A binder for this site had to cover a patch of nonpolar side chains while also accommodating a histidine, exposed backbone groups and positively charged lysines nearby. The target was a Lachnospiraceae protein annotated as an MFS transporter, possibly represented here by a single domain.

Target sequence: MRRKDREVTNIEEIYKVIDECSCCRIGFYDEGEVYILPMNFGYSVCDNSTILYFHTAKEGRKIGLIEKSENVGFEMDTGNKLNVAEVACSCSTSFKSIIGSGAISFVNDKTEKEFALQKIMSQSTKKDGWKFDDKMLESVCIFKILVNKMTCKVHK

Starting minibinder, 66 residues: GLSEEEEEEEELNSLFILLFFPQYLVMFRANGGNLDVVIAEMKDEGLSDLQIEAIVKKIKKEAAQQ

Co-folded model of the target and the binder:
Amino acid sequence: MRRKDREVTNIEEIYKVIDECSCCRIGFYDEGEVYILPMNFGYSVCDNSTILYFHTAKEGRKIGLIEKSENVGFEMDTGNKLNVAEVACSCSTSFKSIIGSGAISFVNDKTEKEFALQKIMSQSTKKDGWKFDDKMLESVCIFKILVNKMTCKVHK
Amino acid sequence: GLSEEEEEEEELNSLFILLFFPQYLVMFRANGGNLDVVIAEMKDEGLSDLQIEAIVKKIKKEAAQQ
């Protein structure tokens, strides 16, 4: 059951929540099983479209999961706090969360790969202006999620 | 001295670790501090023993600092 009174619909407030998050959990479906992988991420916005960017090594299970997938789910959260009261029914949880889904694909264009790495580093470090040489760009696999839908909820 | 090829490989490894350490730290914390899970993932992703050792050392240092 959804608590619509907790939903945040103002896009600038949603991006403030995303800015606070350090981990995005991606849900993959693979041959009857669901895999959830926690990853650091970055994001960008173009014409009200949100793109989440991720990096991974060029080998490993994640590569196969991304190759097979068209759409994935994702979740991120921040600000989680248990507000303890004297009685159990008065205890509550503070949180900020985003759940969503979107189309997953590799990023092969060198310029977009560099842009993605800038966003990923900025999300983690809160610093801009990173420099990546061609060897670094060739050494990583970049993929993205083009967000189709996204719901943000905040509970104080 | 290291050859030009060897110096390029060491430089690439350092940049690789810089980029990937935060990701493995996030994984470490998300798995309740289970380092064996993180090491298994690093091996699956093709990291060398030296890369894994360096990342594990950084994770342990971060976990010890509160």

All structures and effects on binding described here were predicted by computation, and none was measured.

At the start, the binder's second helix laid Leu19, Phe20 and Gln23 around target His55, while its third helix brought Asp44 and Glu45 to the target stretch from Ala57 to Lys62. Each trial edited the best design so far, called the parent, and edits were carried forward only if they improved on it.

Trial 1, p.Glu10Leu, was predicted to be harmless but brought no gain. The glutamate, in the first helix, had no steady target partner, and the leucine variant could not be placed reliably.

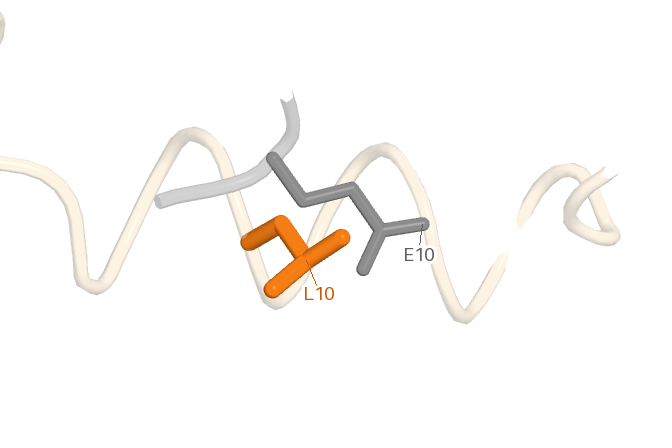
Binder edit p.Glu10Leu on the parent's pose, with the old side chain gray and the new one orange; target residues, otherwise blue, are too distant to appear. The close-ups each come from a single predicted structure, whose polar contacts are dashed; the text follows the consensus of the predictions, so the two can differ.

In trial 2, p.Glu8His left the modelled interface about as good as before. Histidine formed a hydrogen bond from the first helix to target Asp133, where glutamate had made no lasting contact, but an added bond did not amount to a better design.

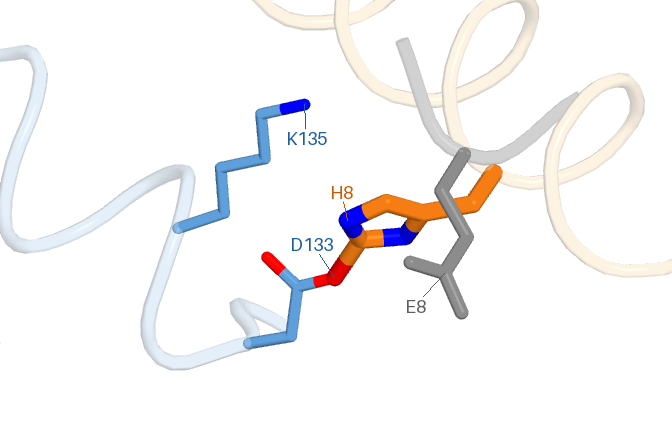
Edit p.Glu8His with target Asp133 and Lys135, the parent overlaid on the new pose.

Trial 3, p.Phe20Leu, was predicted to weaken binding. Phenylalanine had rested against target His55, Thr56, Ala57 and Val140, and the variant had no dependable placement. The smaller leucine probably could not cover this surface as a flat ring did.

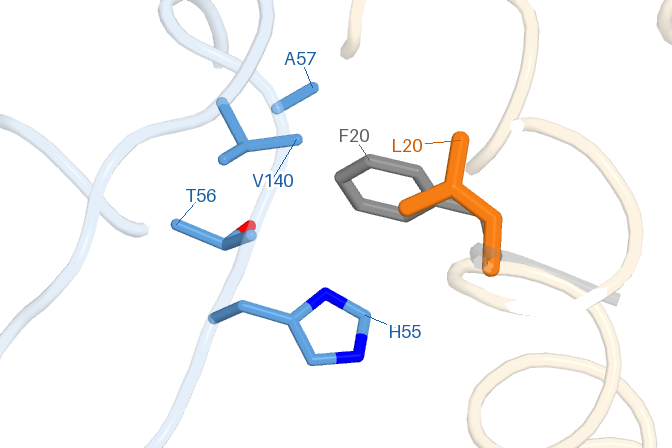
Edit p.Phe20Leu among target His55, Thr56, Ala57 and Val140.

With p.Glu8Tyr/p.Phe16His/p.Glu41Tyr in trial 4, the modelled interface deteriorated. Binder Phe16 had only grazed target Met136, as binder Glu41 had target Lys62. These light contacts did not explain the loss, and the variant's position was uncertain.

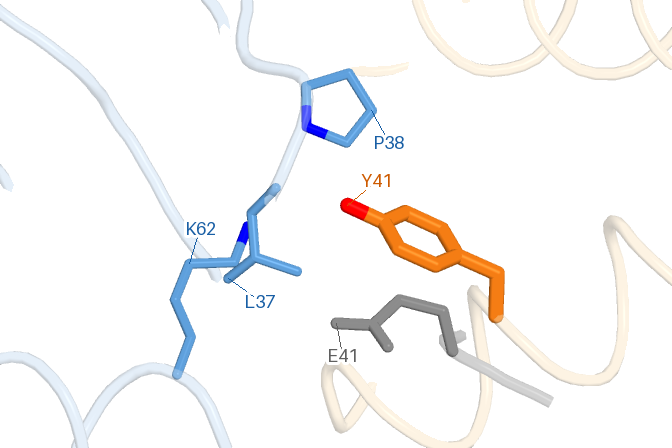
Edit p.Glu41Tyr near target Leu37, Pro38 and Lys62.

Trial 5, p.Leu18Gln, was predicted to be helpful and gave a new parent. Leucine at this second-helix position had no consistent contact, whereas glutamine brushed target Met121 and Trp130. So faint a touch left the reason for the gain unclear.

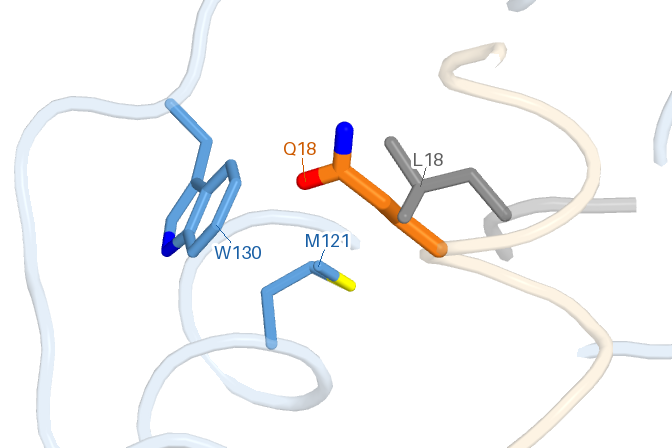
Edit p.Leu18Gln beside target Met121 and Trp130.

In trial 6, p.Glu45Tyr was predicted to destabilize the complex greatly. Glutamate had lain against target Ala57 and formed a salt bridge with Lys62. No reliable arrangement emerged with tyrosine, plausibly because a bulky, neutral ring could not replace the charge pair.

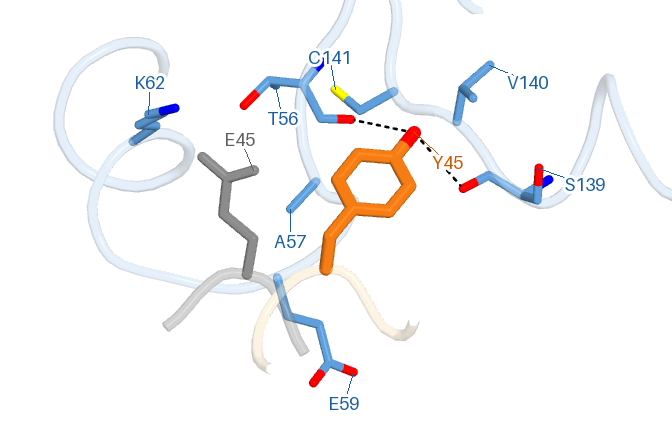
Edit p.Glu45Tyr with target residues including Thr56, Ala57, Glu59 and Lys62.

Trial 7 combined p.Gln18Val/p.Leu19Tyr/p.Gln23Gly, and the modelled interface deteriorated sharply. Binder Leu19 had nestled among target His55, Leu117, Met121 and Met136, while binder Gln23 hydrogen-bonded to the His55 backbone. Crowding by tyrosine, loss of that bond or a helix loosened by glycine could each explain why the variant lacked a clear binding position.

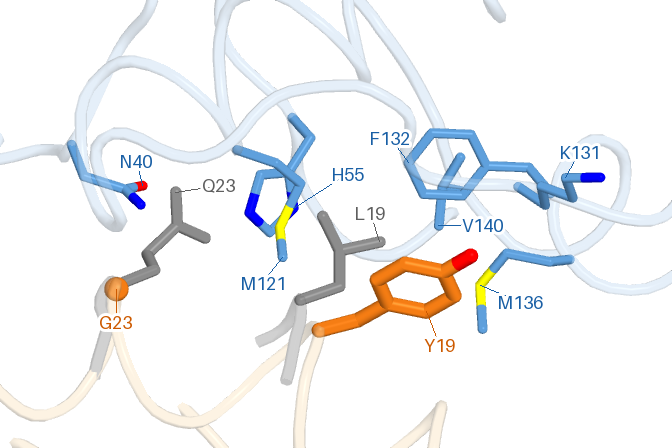
Edits p.Leu19Tyr/p.Gln23Gly on the parent's pose, near target Asn40, His55, Met121 and Met136.

Trial 8, p.Glu45Arg/p.Leu47Ile, was predicted to be very harmful. Binder Leu47, in a loop, had merely skimmed target Ala57, while Glu45 had paired with target Lys62. Repulsion between arginine and lysine was the likelier cause, although the edits were not separated and the new contacts were unresolved.

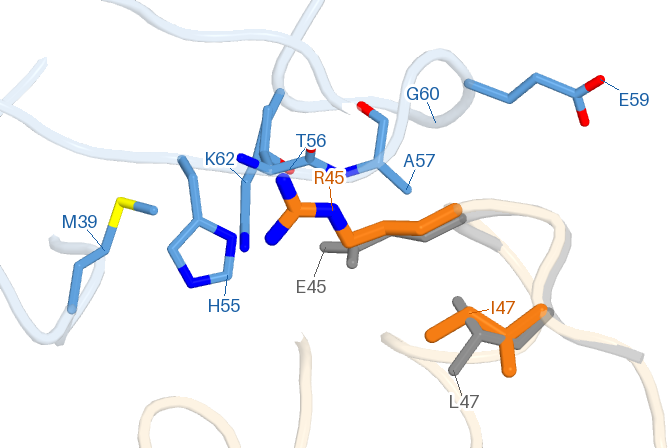
Edits p.Glu45Arg/p.Leu47Ile on the parent's pose, near target Ala57, Glu59 and Lys62.

In trial 9, p.Phe20Trp was predicted to strengthen binding and was kept. Tryptophan met the same target residues as phenylalanine, namely His55, Thr56, Ala57 and Val140, and binder Gln18 settled against target Trp130. Together with the leucine result, this suggested that the surface suited a broad aromatic ring.

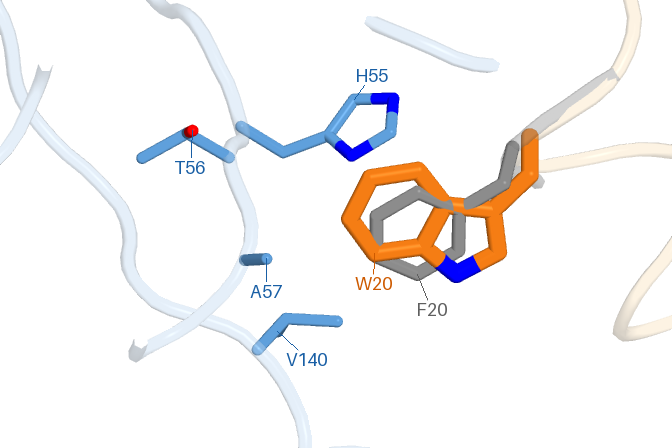
Edit p.Phe20Trp among target His55, Thr56, Ala57 and Val140.

Trial 10, p.Leu19Trp/p.Pro22Gln, was predicted to weaken binding severely. The edits replaced the leucine in the target's nonpolar patch and a second-helix proline lying against target Ser124, leaving no trustworthy model of the complex. The ring that suited position 20 may have been too large at 19, though the proline edit could also have contributed.

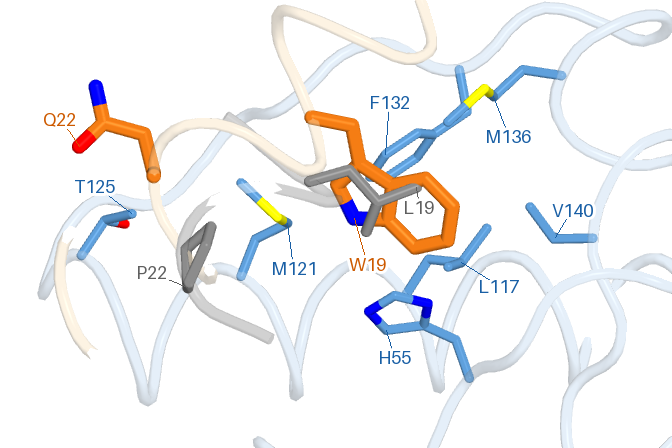
Edits p.Leu19Trp/p.Pro22Gln near target His55, Leu117, Met121, Thr125 and Met136.

With p.Pro22His/p.Glu45Asp in trial 11, the modelled interface improved greatly, and both edits entered the parent. Histidine reached target Thr125 as well as Ser124. The shorter aspartate retained the contact with target Ala57 and the salt bridge to Lys62, but not glutamate's hydrogen bond to Thr56. A backbone hydrogen bond between binder Leu19 and target His55 also disappeared. Wider packing, removal of a proline from the helix or a better-fitting acid may have outweighed these losses.

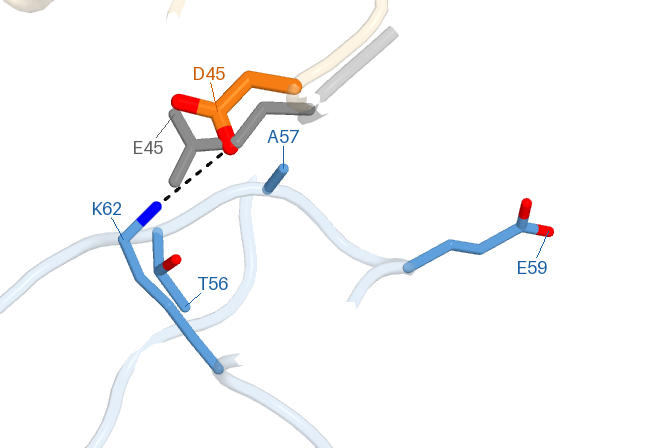
Edit p.Glu45Asp with target Thr56, Ala57, Glu59 and Lys62.

Trial 12, p.Phe16Tyr/p.Ala30Val/p.Asp45Gln, was predicted to destabilize the complex markedly. On the second helix, tyrosine leaned on target Met136, and valine kept alanine's contact with target Pro38, while binder Val26 exchanged target Met39 for Ser22. Glutamine hydrogen-bonded to target Thr56 and the Ala57 backbone, but touched Lys62 without a salt bridge. The missing charge was a plausible cause, consistent with the other edits at 45, but was not isolated here.

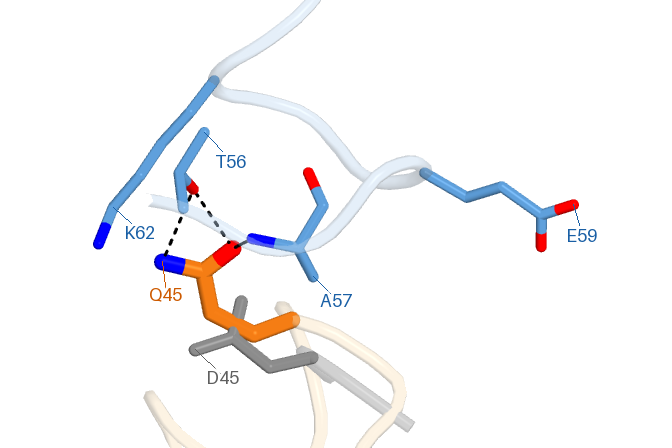
Edit p.Asp45Gln with target Thr56, Ala57, Glu59 and Lys62.

In trial 13, p.Glu10Leu/p.Ser14Pro/p.Leu47Arg was predicted to stabilize the complex, and all three edits were retained. None of the old residues had a steady target contact. Leucine now lay against target Lys135 and Met136, arginine grazed target Ala57, and proline, in the second helix, remained unengaged. Binder Leu2 also gained contacts with target Lys135, Glu138 and Ser139. The binder's amino-terminal region thus joined in, but since Leu10 alone had been neutral in an earlier parent, it could not take sole credit.

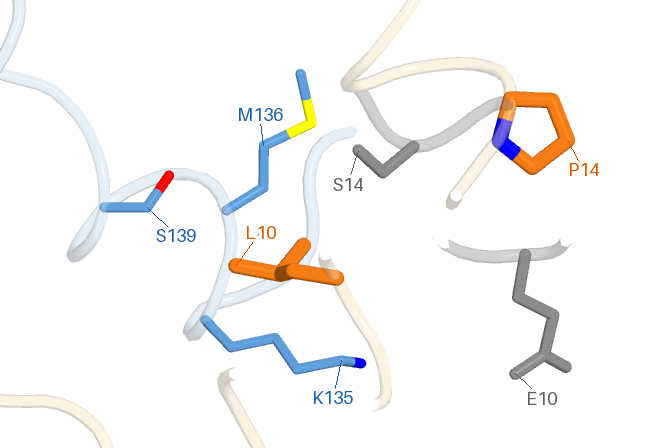
Edits p.Glu10Leu/p.Ser14Pro with target Lys135, Met136 and Ser139, the parent overlaid on the new pose.

Trial 14, p.Glu9Val, was predicted to be harmful. This first-helix glutamate had formed a salt bridge with target Lys135. Valine found no stable partner, and binder Leu10 lost its contact with the same lysine, suggesting that the charge pair helped hold the helix against the target.

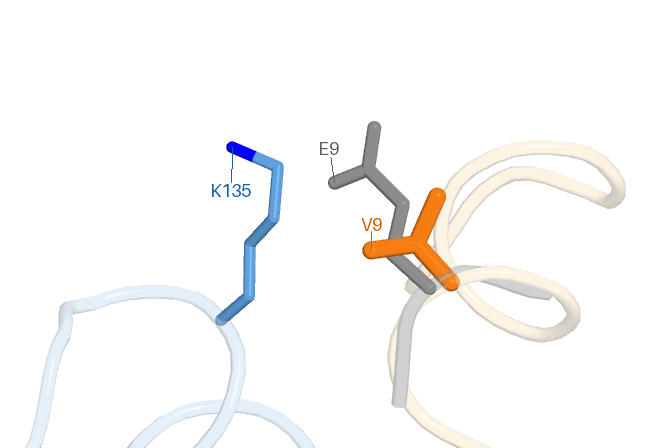
Edit p.Glu9Val beside target Lys135.

After p.Leu19Tyr/p.Met27Ala/p.Gly46Ala in trial 15, the modelled interface deteriorated badly. Binder Met27 and the loop residue Gly46 had only light contact with target Pro38 and Glu59, respectively, whereas Leu19 sat in the nonpolar patch. The variant could not be positioned with confidence, and an oversized ring at 19 was again a suspect.

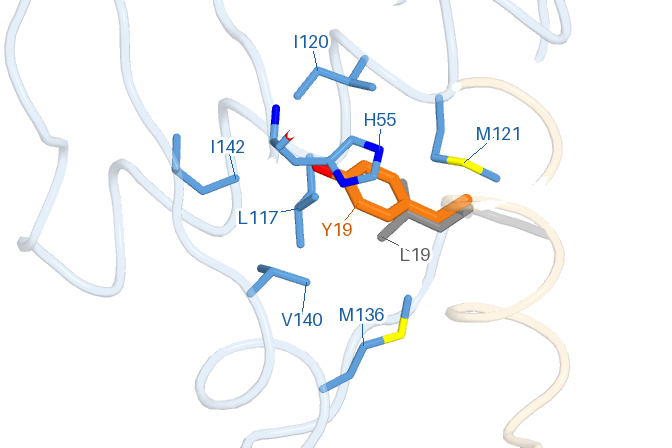
Edit p.Leu19Tyr on the parent's pose, near target His55, Leu117, Ile120, Met121 and Met136.

Trial 16, p.Gly1Leu/p.Val26Phe/p.Ala30Leu, was predicted to weaken binding greatly. The binder's terminal glycine had hardly reached target Glu138, but on the second helix, Val26 had fitted against target Cys23, Met39 and Asn40, and Ala30 against Pro38. Larger side chains may have pushed the helix away, although the new geometry was too uncertain to show this.

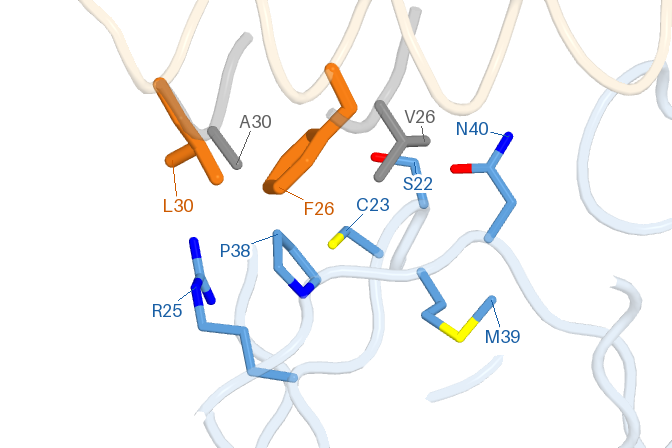
Edits p.Val26Phe/p.Ala30Leu near target Cys23, Pro38, Met39 and Asn40.

In trial 17, p.Gln18Leu was predicted to be harmless, with no advantage, so glutamine stayed. Either side chain rested on target Met121 and Trp130. Nearby, binder Gln23 gained a hydrogen bond to target His55 but lost its hold on Asn40, and binder His22 left target Met121. Glutamine's earlier advantage apparently depended on the surrounding design.

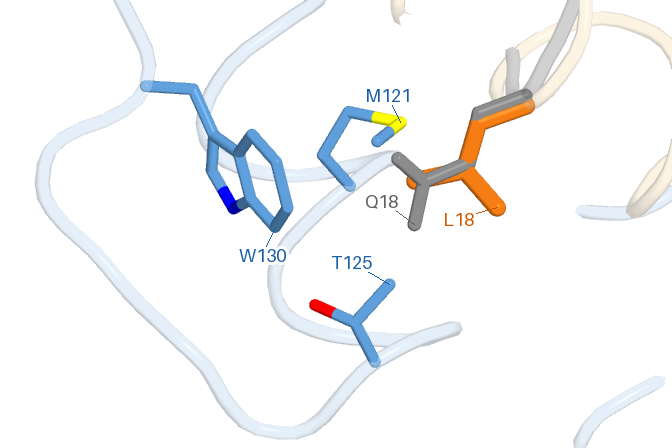
Edit p.Gln18Leu with target Met121, Thr125 and Trp130.

The best design came from trial 13 and carried p.Glu10Leu/p.Ser14Pro/p.Leu18Gln/p.Phe20Trp/p.Pro22His/p.Glu45Asp/p.Leu47Arg. Its interface was modelled with confidence and was greatly improved over the start.

Final sequence: GLSEEEEEELELNPLFIQLWFHQYLVMFRANGGNLDVVIAEMKDDGRSDLQIEAIVKKIKKEAAQQ

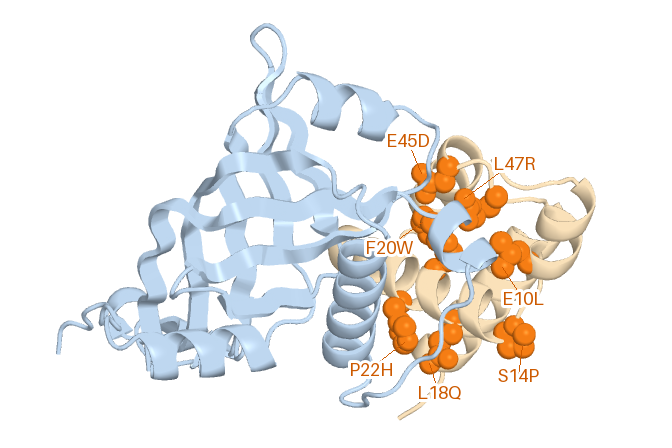
The final complex, with the target pale blue, the binder pale orange and side chains that differ from the start as orange spheres.

Overall, the predictions favored a binder anchored by its second helix, with leucine at 19 against target Leu117, Met121 and Met136, and a broad aromatic, preferably tryptophan, at 20 across target His55 to Ala57. Binder Gln23 supplied hydrogen bonds to the target backbone, His22 covered target Ser124 and Thr125, and compact Val26 and Ala30 fitted around target Pro38 to Asn40. Position 18 ultimately accepted glutamine or leucine.

On the flanking helices, the predictions favored acids facing the target's lysines: Glu9 for Lys135, with Leu10 packed alongside, and a carboxylate at 45, aspartate in the best design, for Lys62. They argued against removing either charge or replacing the ring at 20 with leucine. Aromatics at 19, glycine at 23 and added bulk at 26 and 30 were also disfavored, although that evidence came only from combined edits.